The target was Stage 0 sporulation protein A homolog from Eubacteriales, possibly a single domain of it: MKRIFLVEDDKAIAKNLILLLRSEGFTVTQAPTRGDALAALTGNKFDLALIDISLPDGNGFTVCTEIKETQDVPVIFLTASGDEASVVTGLNMGADDYITKPFRPRELIARIGTALRKSGRSGSDFEIRGLHVDTASGVVKKTATRFFFQH

The starting design was a 66-residue minibinder: MSESERERRERRKRELMEQFYAAYEIFKSLRKLLRSGKLPEEIYRVADAVVNDRMTYLMEEIKKLN

Predicted complex (target, then binder):
């Protein structure tokens, strides 16, 4: 059974996501703040994280950084708008995917499944949007450099 | 003179992104010091709040230039 880490401060959104994810066979750990999320990473292992960029006590990038450094699991950012998604993409902070709210349940589940398959959650490897982090870690550096430059 | 305006916008965006990455490096250093036990938690909390506020502010400014 795969464990999803959900970092989301909106109680209604979190409740709906937890119900959906559990109905799909996942277990879910939820943290409503950046601080709670960082604390939860110390004692818990996860298979994928859903992280809201905008949190009441900070930003989701810092949570993404910590989970990538400590657990190396796929991260999908939840963004409030296309403008926010563009900033997240432009900063290239290590996310595997992003989904702008409001999202469709089937789309969210499909993206989670894709990220888990590419990460090799039955094994070890994962791959995101032209980035491969297990056996080809050098790819990450090339992609980040070119993405920033291109205007 | 939209090209000149576009050049100023892109230069400003790059400046903001550089500042964001600098704040991000400070965040990573604070986390490393905390995890190693070299930084008192109370001092960490104050420094972390400042860095987080800076990163959030910079992200919003970058968003305005899209």
């Amino acid at each position: 059974m795969k464990r999803i880490f959900l970092v989301e401060d909106d109680k209604a959104i979190a409740k709906n996501l937890i119900l959906l994810l559990r109905s799909e066979g996942f277990t879910v750990t939820q943290a409503p703040t950046r601080g709670d999320a960082l604390a939860a990473l110390t004692g818990n292992k996860f298979d994928l994280a859903l992280i809201d960029i905008s949190l009441p006590d900070g930003n989701g990038f810092t949570v993404c950084t910590e989970i990538k450094e400590t657990q190396d699991v796929p991260v999908i950012f939840l963004t409030a708008s296309g403008d926010e998604a563009s900033v997240v993409t432009g900063l290239n902070m290590g996310a595997d995917d992003y989904i702008t709210k409001p999202f469709r349940p089937r789309e969210l589940i499909a993206r989670i499944g894709t990220a888990l398959r590419k990460s090799g959650r039955s094994g070890s490897d994962f791959e995101i949007r032209g980035l491969h982090v297990d056996t080809a870690s050098g790819v990450v550096k090339k992609t980040a450099t070119r993405f920033f430059f291109q205007h | 003179m939209s090209e000149s305006e576009r050049e100023r916008r892109e230069r400003r965006k790059r400046e903001l992104m550089e500042q964001f990455y600098a704040a991000y490096e400070i965040f990573k250093s604070l986390r490393k010091l905390l995890r190693s036990g070299k930084l008192p938690e109370e001092i960490y909390r104050v420094a972390d709040a400042v860095v987080n506020d800076r990163m959030t502010y910079l992200m919003e400014e970058i968003k305005k230039l899209n």

The site on the target combined a hydrophobic patch, including Ile53, Phe61, Val87, Leu91 and Met93, with a polar stretch around Asn59, Thr62 and Thr65 and the charged Arg34, Glu66 and Glu69. Two binder helices lay against it.

All structures and binding effects here are a prediction model's presumably reasonable guesses, not measurements. Each candidate was built from, and compared with, the best design so far, called the reference.

The first candidate combined R6H and N52Y, and predicted affinity fell sharply. The binder's Arg6 had made no steady contact, but its Asn52, on the second helix, had hydrogen-bonded to target Arg34 and Asn59. The model could no longer place the binder reliably, perhaps because tyrosine was too bulky there.

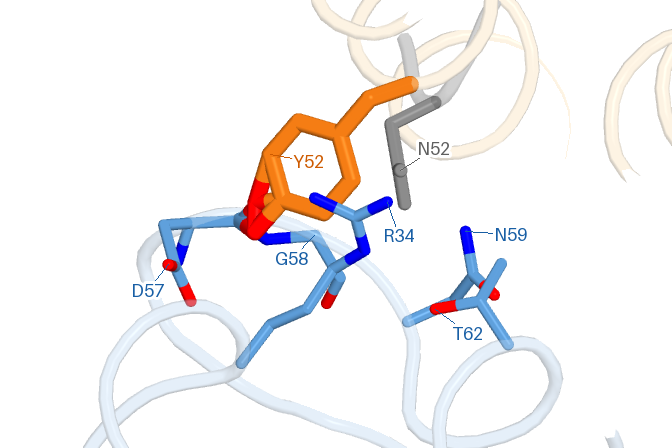
N52Y, with the old side chain in gray, the new one in orange, and target residues including Arg34, Asn59 and Thr62 in blue. These views use one predicted model apiece and draw its polar contacts as dashes; some don't hold up in repeat predictions, and the text doesn't count them.

N52H with N66S was computed to be favorable. His52 kept a hydrogen bond to target Arg34 and traded Asn59 for bonding and packing with Thr62, while Ser66, at the binder's tip, rested against target Asp83. Either could have contributed, and both entered the reference.

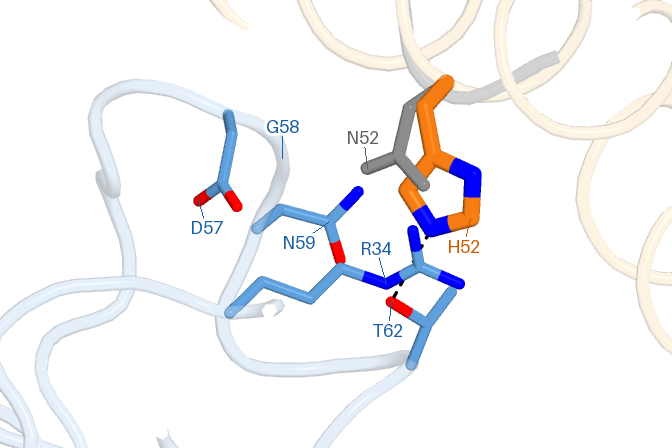
N52H beside target Arg34, Gly58, Asn59 and Thr62.

H52R and I62L made the next candidate much less likely to bind, by the model. No dependable complex emerged. Arginine may have been repelled by target Arg34, though the second replacement also altered a side chain that had touched target Val87.

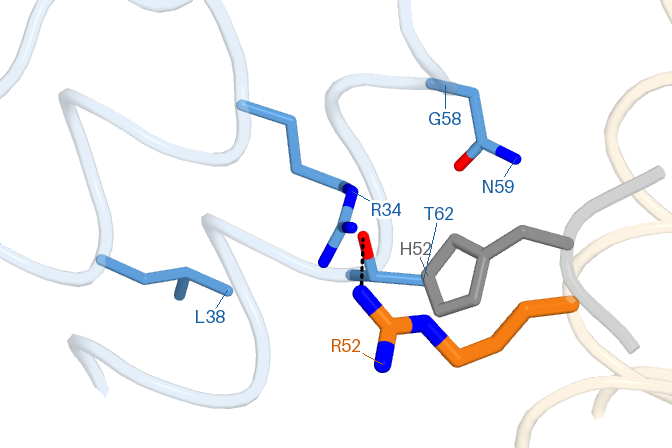
H52R near target Arg34, Gly58 and Thr62.

On the first helix, M17R plus R31W was expected to hurt badly. Met17 had lain against target Gly90 and Leu91, and Arg31 had formed salt bridges with target Glu66 and Glu69. Adding charge at the hydrophobic patch or removing it beside the glutamates could explain why the binder found no convincing position.

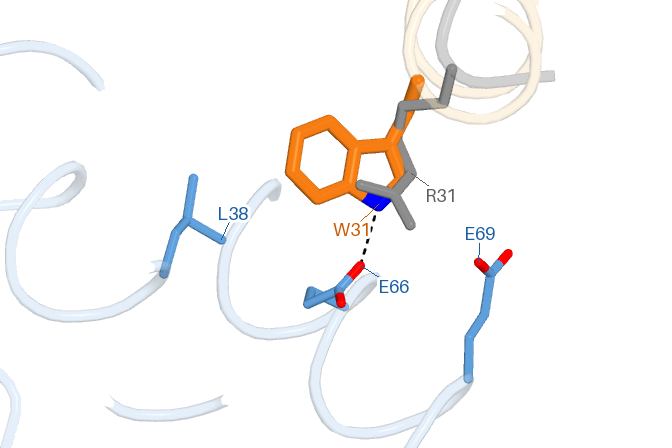
R31W with target Leu38, Glu66 and Glu69.

With F27W and T56N, predicted affinity rose. Trp27, on the first helix, covered target Thr62 and Thr65 as phenylalanine had. On the second, Thr56 had only grazed target Gly58, whereas Asn56 hydrogen-bonded to that residue's backbone and to Asn59. The broader ring or the new bonds may have helped, and the pair was carried forward.

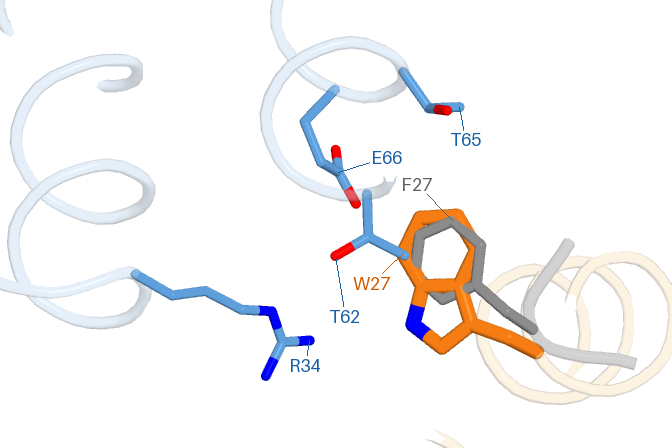
F27W beside target Thr62, Thr65 and Glu66.

M17I together with Y24F left predicted affinity about level. Ile17 lost methionine's contacts with target Gly90 and Leu91. Phe24, on the same helix, gave up a hydrogen bond to target Thr65 but picked up Phe61, Thr62 and Leu91. Gains and losses possibly cancelled, and the reference stood.

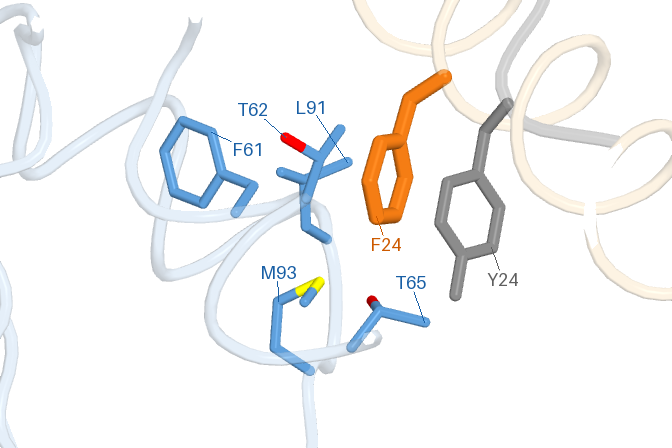
Y24F among target Phe61, Thr62, Thr65, Leu91 and Met93.

Pairing R31N with H52V was computed to be strongly unfavorable. Asn31 offered a hydrogen bond to target Glu66 in place of arginine's salt bridges, and Val52 touched target Gly58 but no longer Arg34 or Thr62. Several first-helix contacts with target Leu91 also disappeared, suggesting that the binder had shifted.

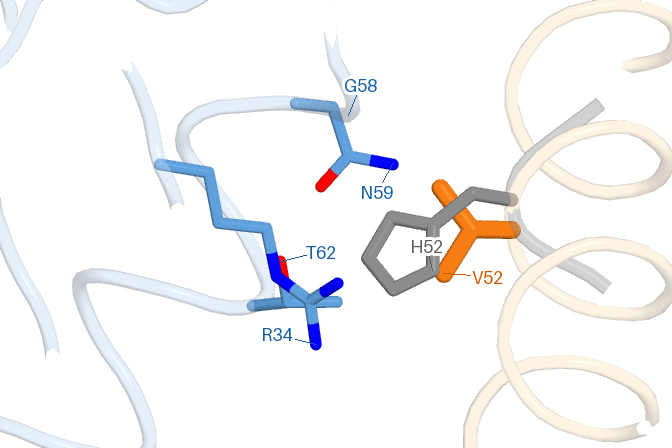
H52V near target Arg34, Gly58 and Thr62.

The single replacement M59Y was expected to help. Met59, on the second helix, had nestled against target Ile53, Phe61, Glu84 and Val87. Tyrosine kept these neighbors, reached Val88 and Leu91, and hydrogen-bonded to Glu84. Its ring probably filled the hydrophobic patch more fully while its hydroxyl suited the polar edge. Tyr59 joined the reference.

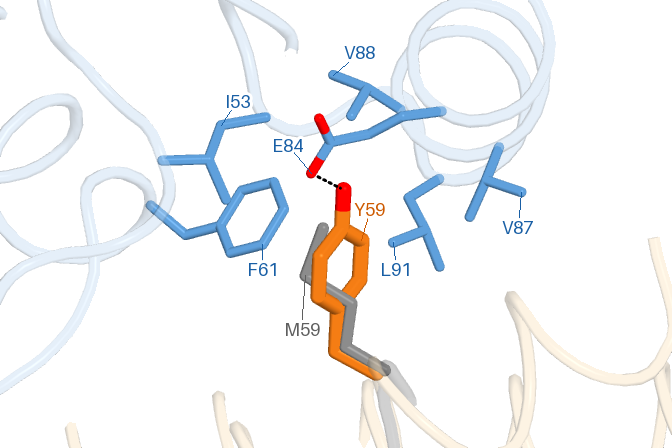
M59Y among target Ile53, Phe61, Glu84, Val87, Val88 and Leu91.

Y24W was computed to be roughly neutral and was not kept. Tryptophan preserved the hydrogen bond to target Thr65 and the contact with Met93, and added packing against Thr65. Meanwhile the binder's Arg31 lost its salt bridge to target Glu69, which may have offset any gain.

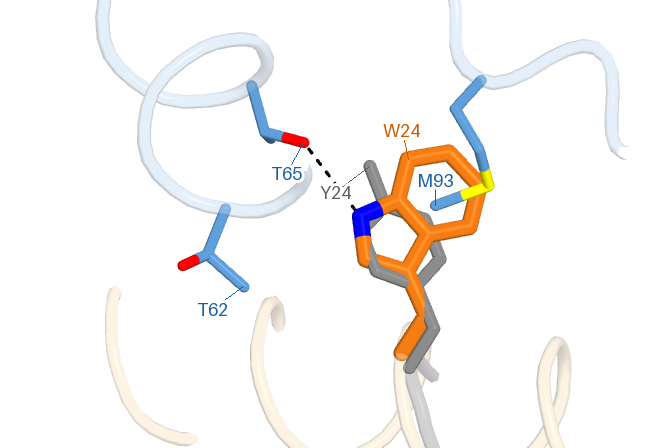
Y24W with target Thr62, Thr65 and Met93.

Predicted affinity fell with I62F. Near the end of the second helix, both isoleucine and phenylalanine leaned on target Val87, so the contacts did not explain the difference.

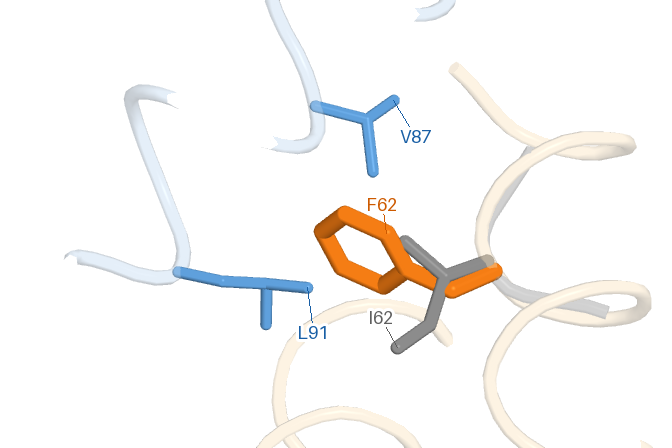
I62F beside target Val87 and Leu91.

The Y59H candidate was less likely to bind, by the model. Histidine still met target Phe61 and found Ala85 and Ser86, hydrogen-bonding to the latter, but lost tyrosine's other partners. The smaller, more polar ring seemed a poorer match for the hydrophobic patch.

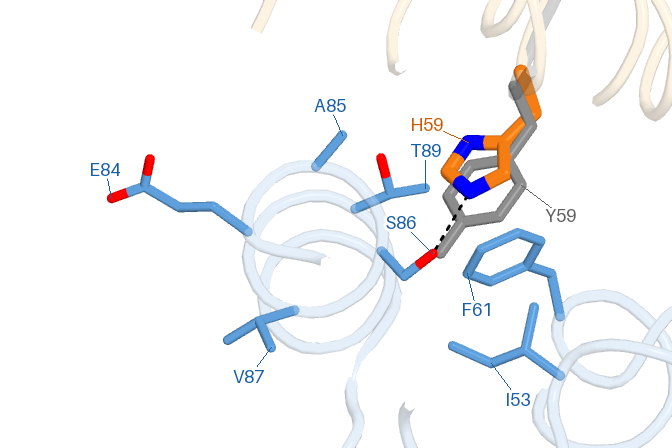
Y59H near target Phe61, Glu84, Ala85, Ser86 and Val87.

Y21E and N56S came together, and predicted affinity dropped steeply. Tyr21, on the first helix, had covered target Leu91 and Met93 and bonded to the Leu91 backbone. The new complex was too uncertain to read, but glutamate would plausibly suit that greasy surface poorly, and serine might not reach the partners of the binder's Asn56.

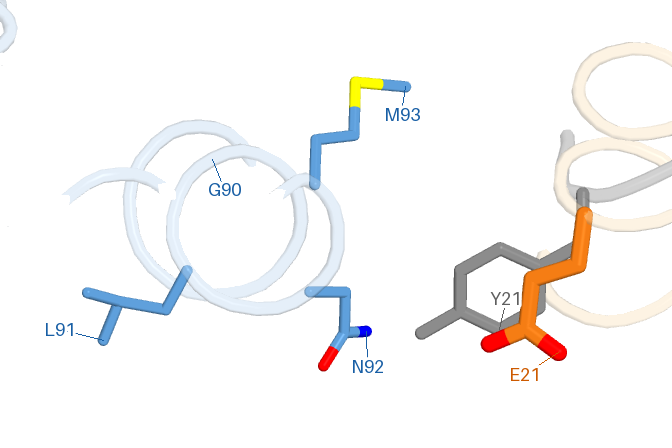
Y21E with target Gly90, Leu91, Asn92 and Met93.

Y59L was computed to be unfavorable. Leucine touched only target Asn59 and Phe61, giving up the Glu84 hydrogen bond and most of the hydrophobic patch. Being nonpolar was apparently no substitute for tyrosine's reach and hydroxyl.

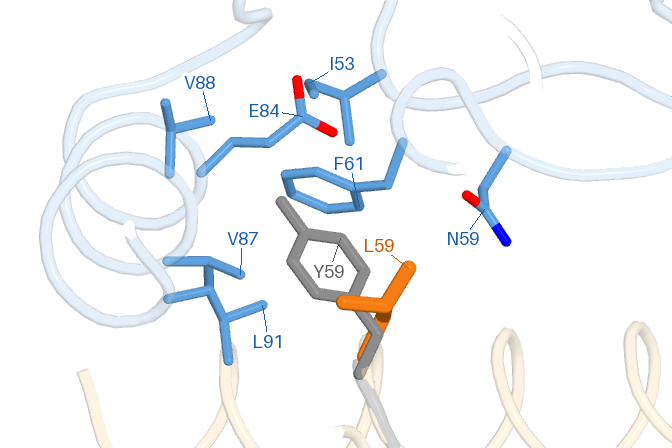
Y59L among target Ile53, Asn59, Phe61, Glu84 and Val87.

N56D alone made the binder far less likely to bind, by the model, which could not settle on a placement. Aspartate resembles asparagine in shape but lacks the amide that can donate a hydrogen bond toward target Gly58 or Asn59. Since threonine had been tolerated without those bonds, the negative charge was probably the larger problem.

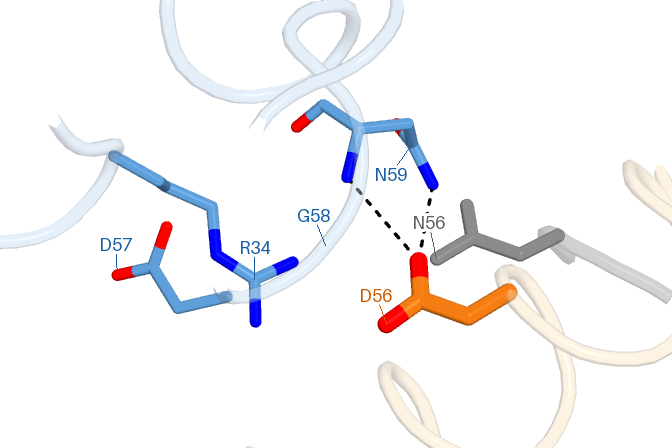
N56D beside target Arg34, Asp57, Gly58 and Asn59.

R35Q combined with M55R was expected to hurt severely, and it yielded no trustworthy complex. Arg35, on the first helix, had paired with target Glu66 and Glu69, while Met55, on the second, had rested on target Thr62. Losing charge at one spot, burying it at the other, or both may have been responsible.

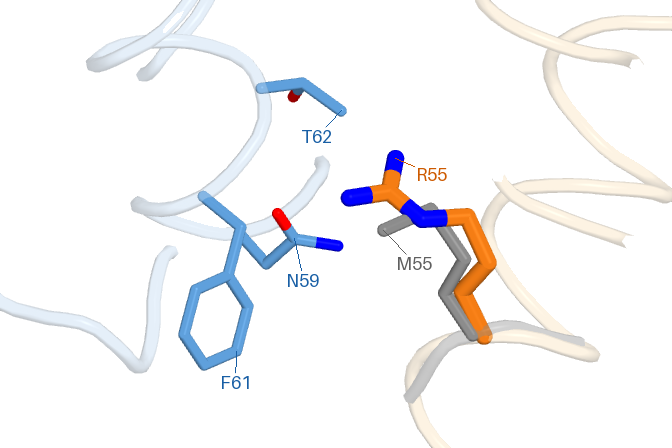
M55R laid onto the earlier design's pose, with target Asn59, Phe61 and Thr62.

H52L lowered predicted affinity. Leucine still pressed against target Arg34 and Thr62 but could not hydrogen-bond to them, and it lost Gly58. Made alone, this replacement suggested that histidine's polar atoms mattered along with its bulk.

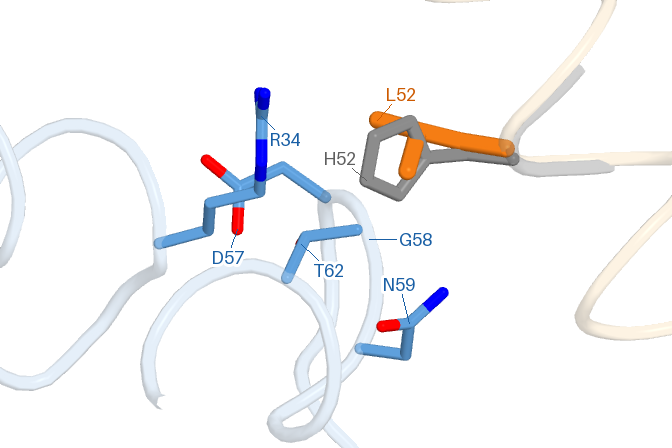
H52L near target Arg34, Gly58 and Thr62.

K63R was expected to make little difference, and the reference kept lysine. At the end of the second helix, arginine lay against target Glu84 and Val87 as lysine had, but without the Glu84 salt bridge, hinting that this bridge counted for little.

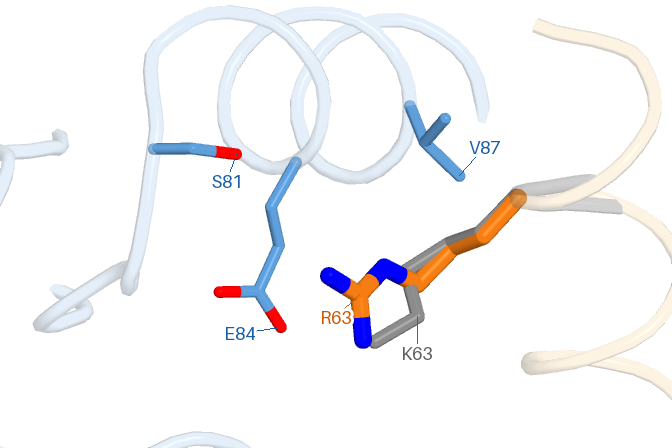
K63R with target Ser81, Glu84 and Val87.

Y59R alongside S66I was computed to be highly unfavorable, leaving the binder's position unresolved. Ser66 had merely brushed target Val87, so swapping Tyr59 for a charge in the hydrophobic patch seemed the likelier cause, although the replacements were not separated.

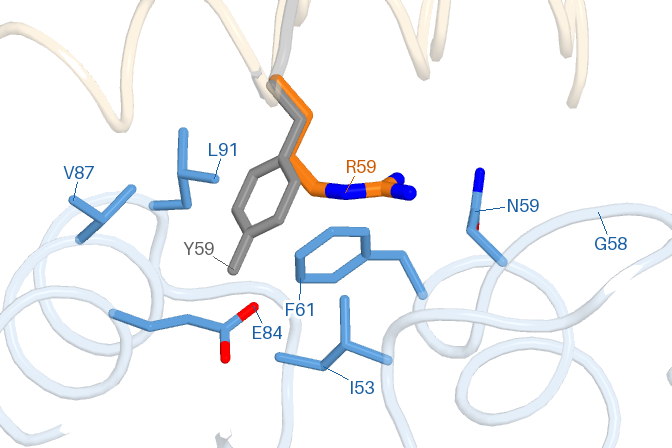
Y59R laid onto the earlier design's pose, among target Ile53, Phe61, Glu84, Val87 and Leu91.

With M17K and D48S, predicted affinity fell. Lys17 still touched target Leu91, but Ser48, on the second helix, lost aspartate's salt bridge to target Arg34. That loss, or the new charge beside a leucine, could account for the decline.

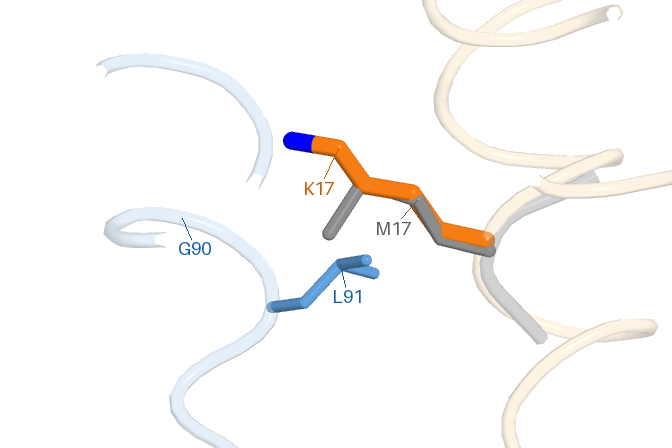
M17K beside target Gly90 and Leu91.

The best design overall carried F27W, N52H, T56N, M59Y and N66S. It had a confidently modelled interface and a predicted affinity far above that of the start.

Its sequence was: MSESERERRERRKRELMEQFYAAYEIWKSLRKLLRSGKLPEEIYRVADAVVHDRMNYLYEEIKKLS

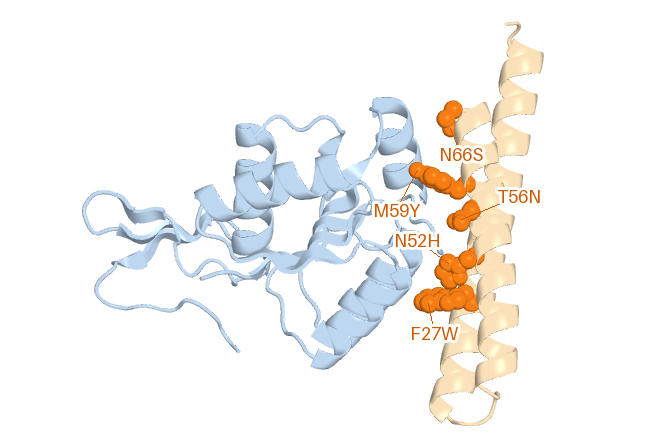
The whole final complex, with the target in pale blue, the binder in pale orange and side chains that differ from the start as orange spheres.

Against this target, the predictions favored broad hydrophobic coverage next to well-placed hydrogen bonds. The clearest evidence came from the binder's second helix: tyrosine at 59 to span the hydrophobic patch and bond to target Glu84, neutral asparagine at 56 for target Gly58 and Asn59, and a compact hydrogen-bonding residue such as histidine at 52 for target Arg34 and Thr62.

On the first helix, the favored design set Met17, Phe20 and Tyr21 against the target's Leu91 region, with aromatic rings at 24 and 27 near target Thr65 and some freedom in the ring at 24. It also matched charges, with binder Arg31 and Arg35 facing target Glu66 and Glu69, and binder Asp48 facing target Arg34, though these were only changed in paired replacements.

The predictions disfavored aspartate at binder position 56, leucine at 52, histidine or leucine at 59, and phenylalanine at 62. Less directly, the paired replacements argued against tyrosine, arginine or valine at 52 and against new charges at 17, 21, 55 or 59.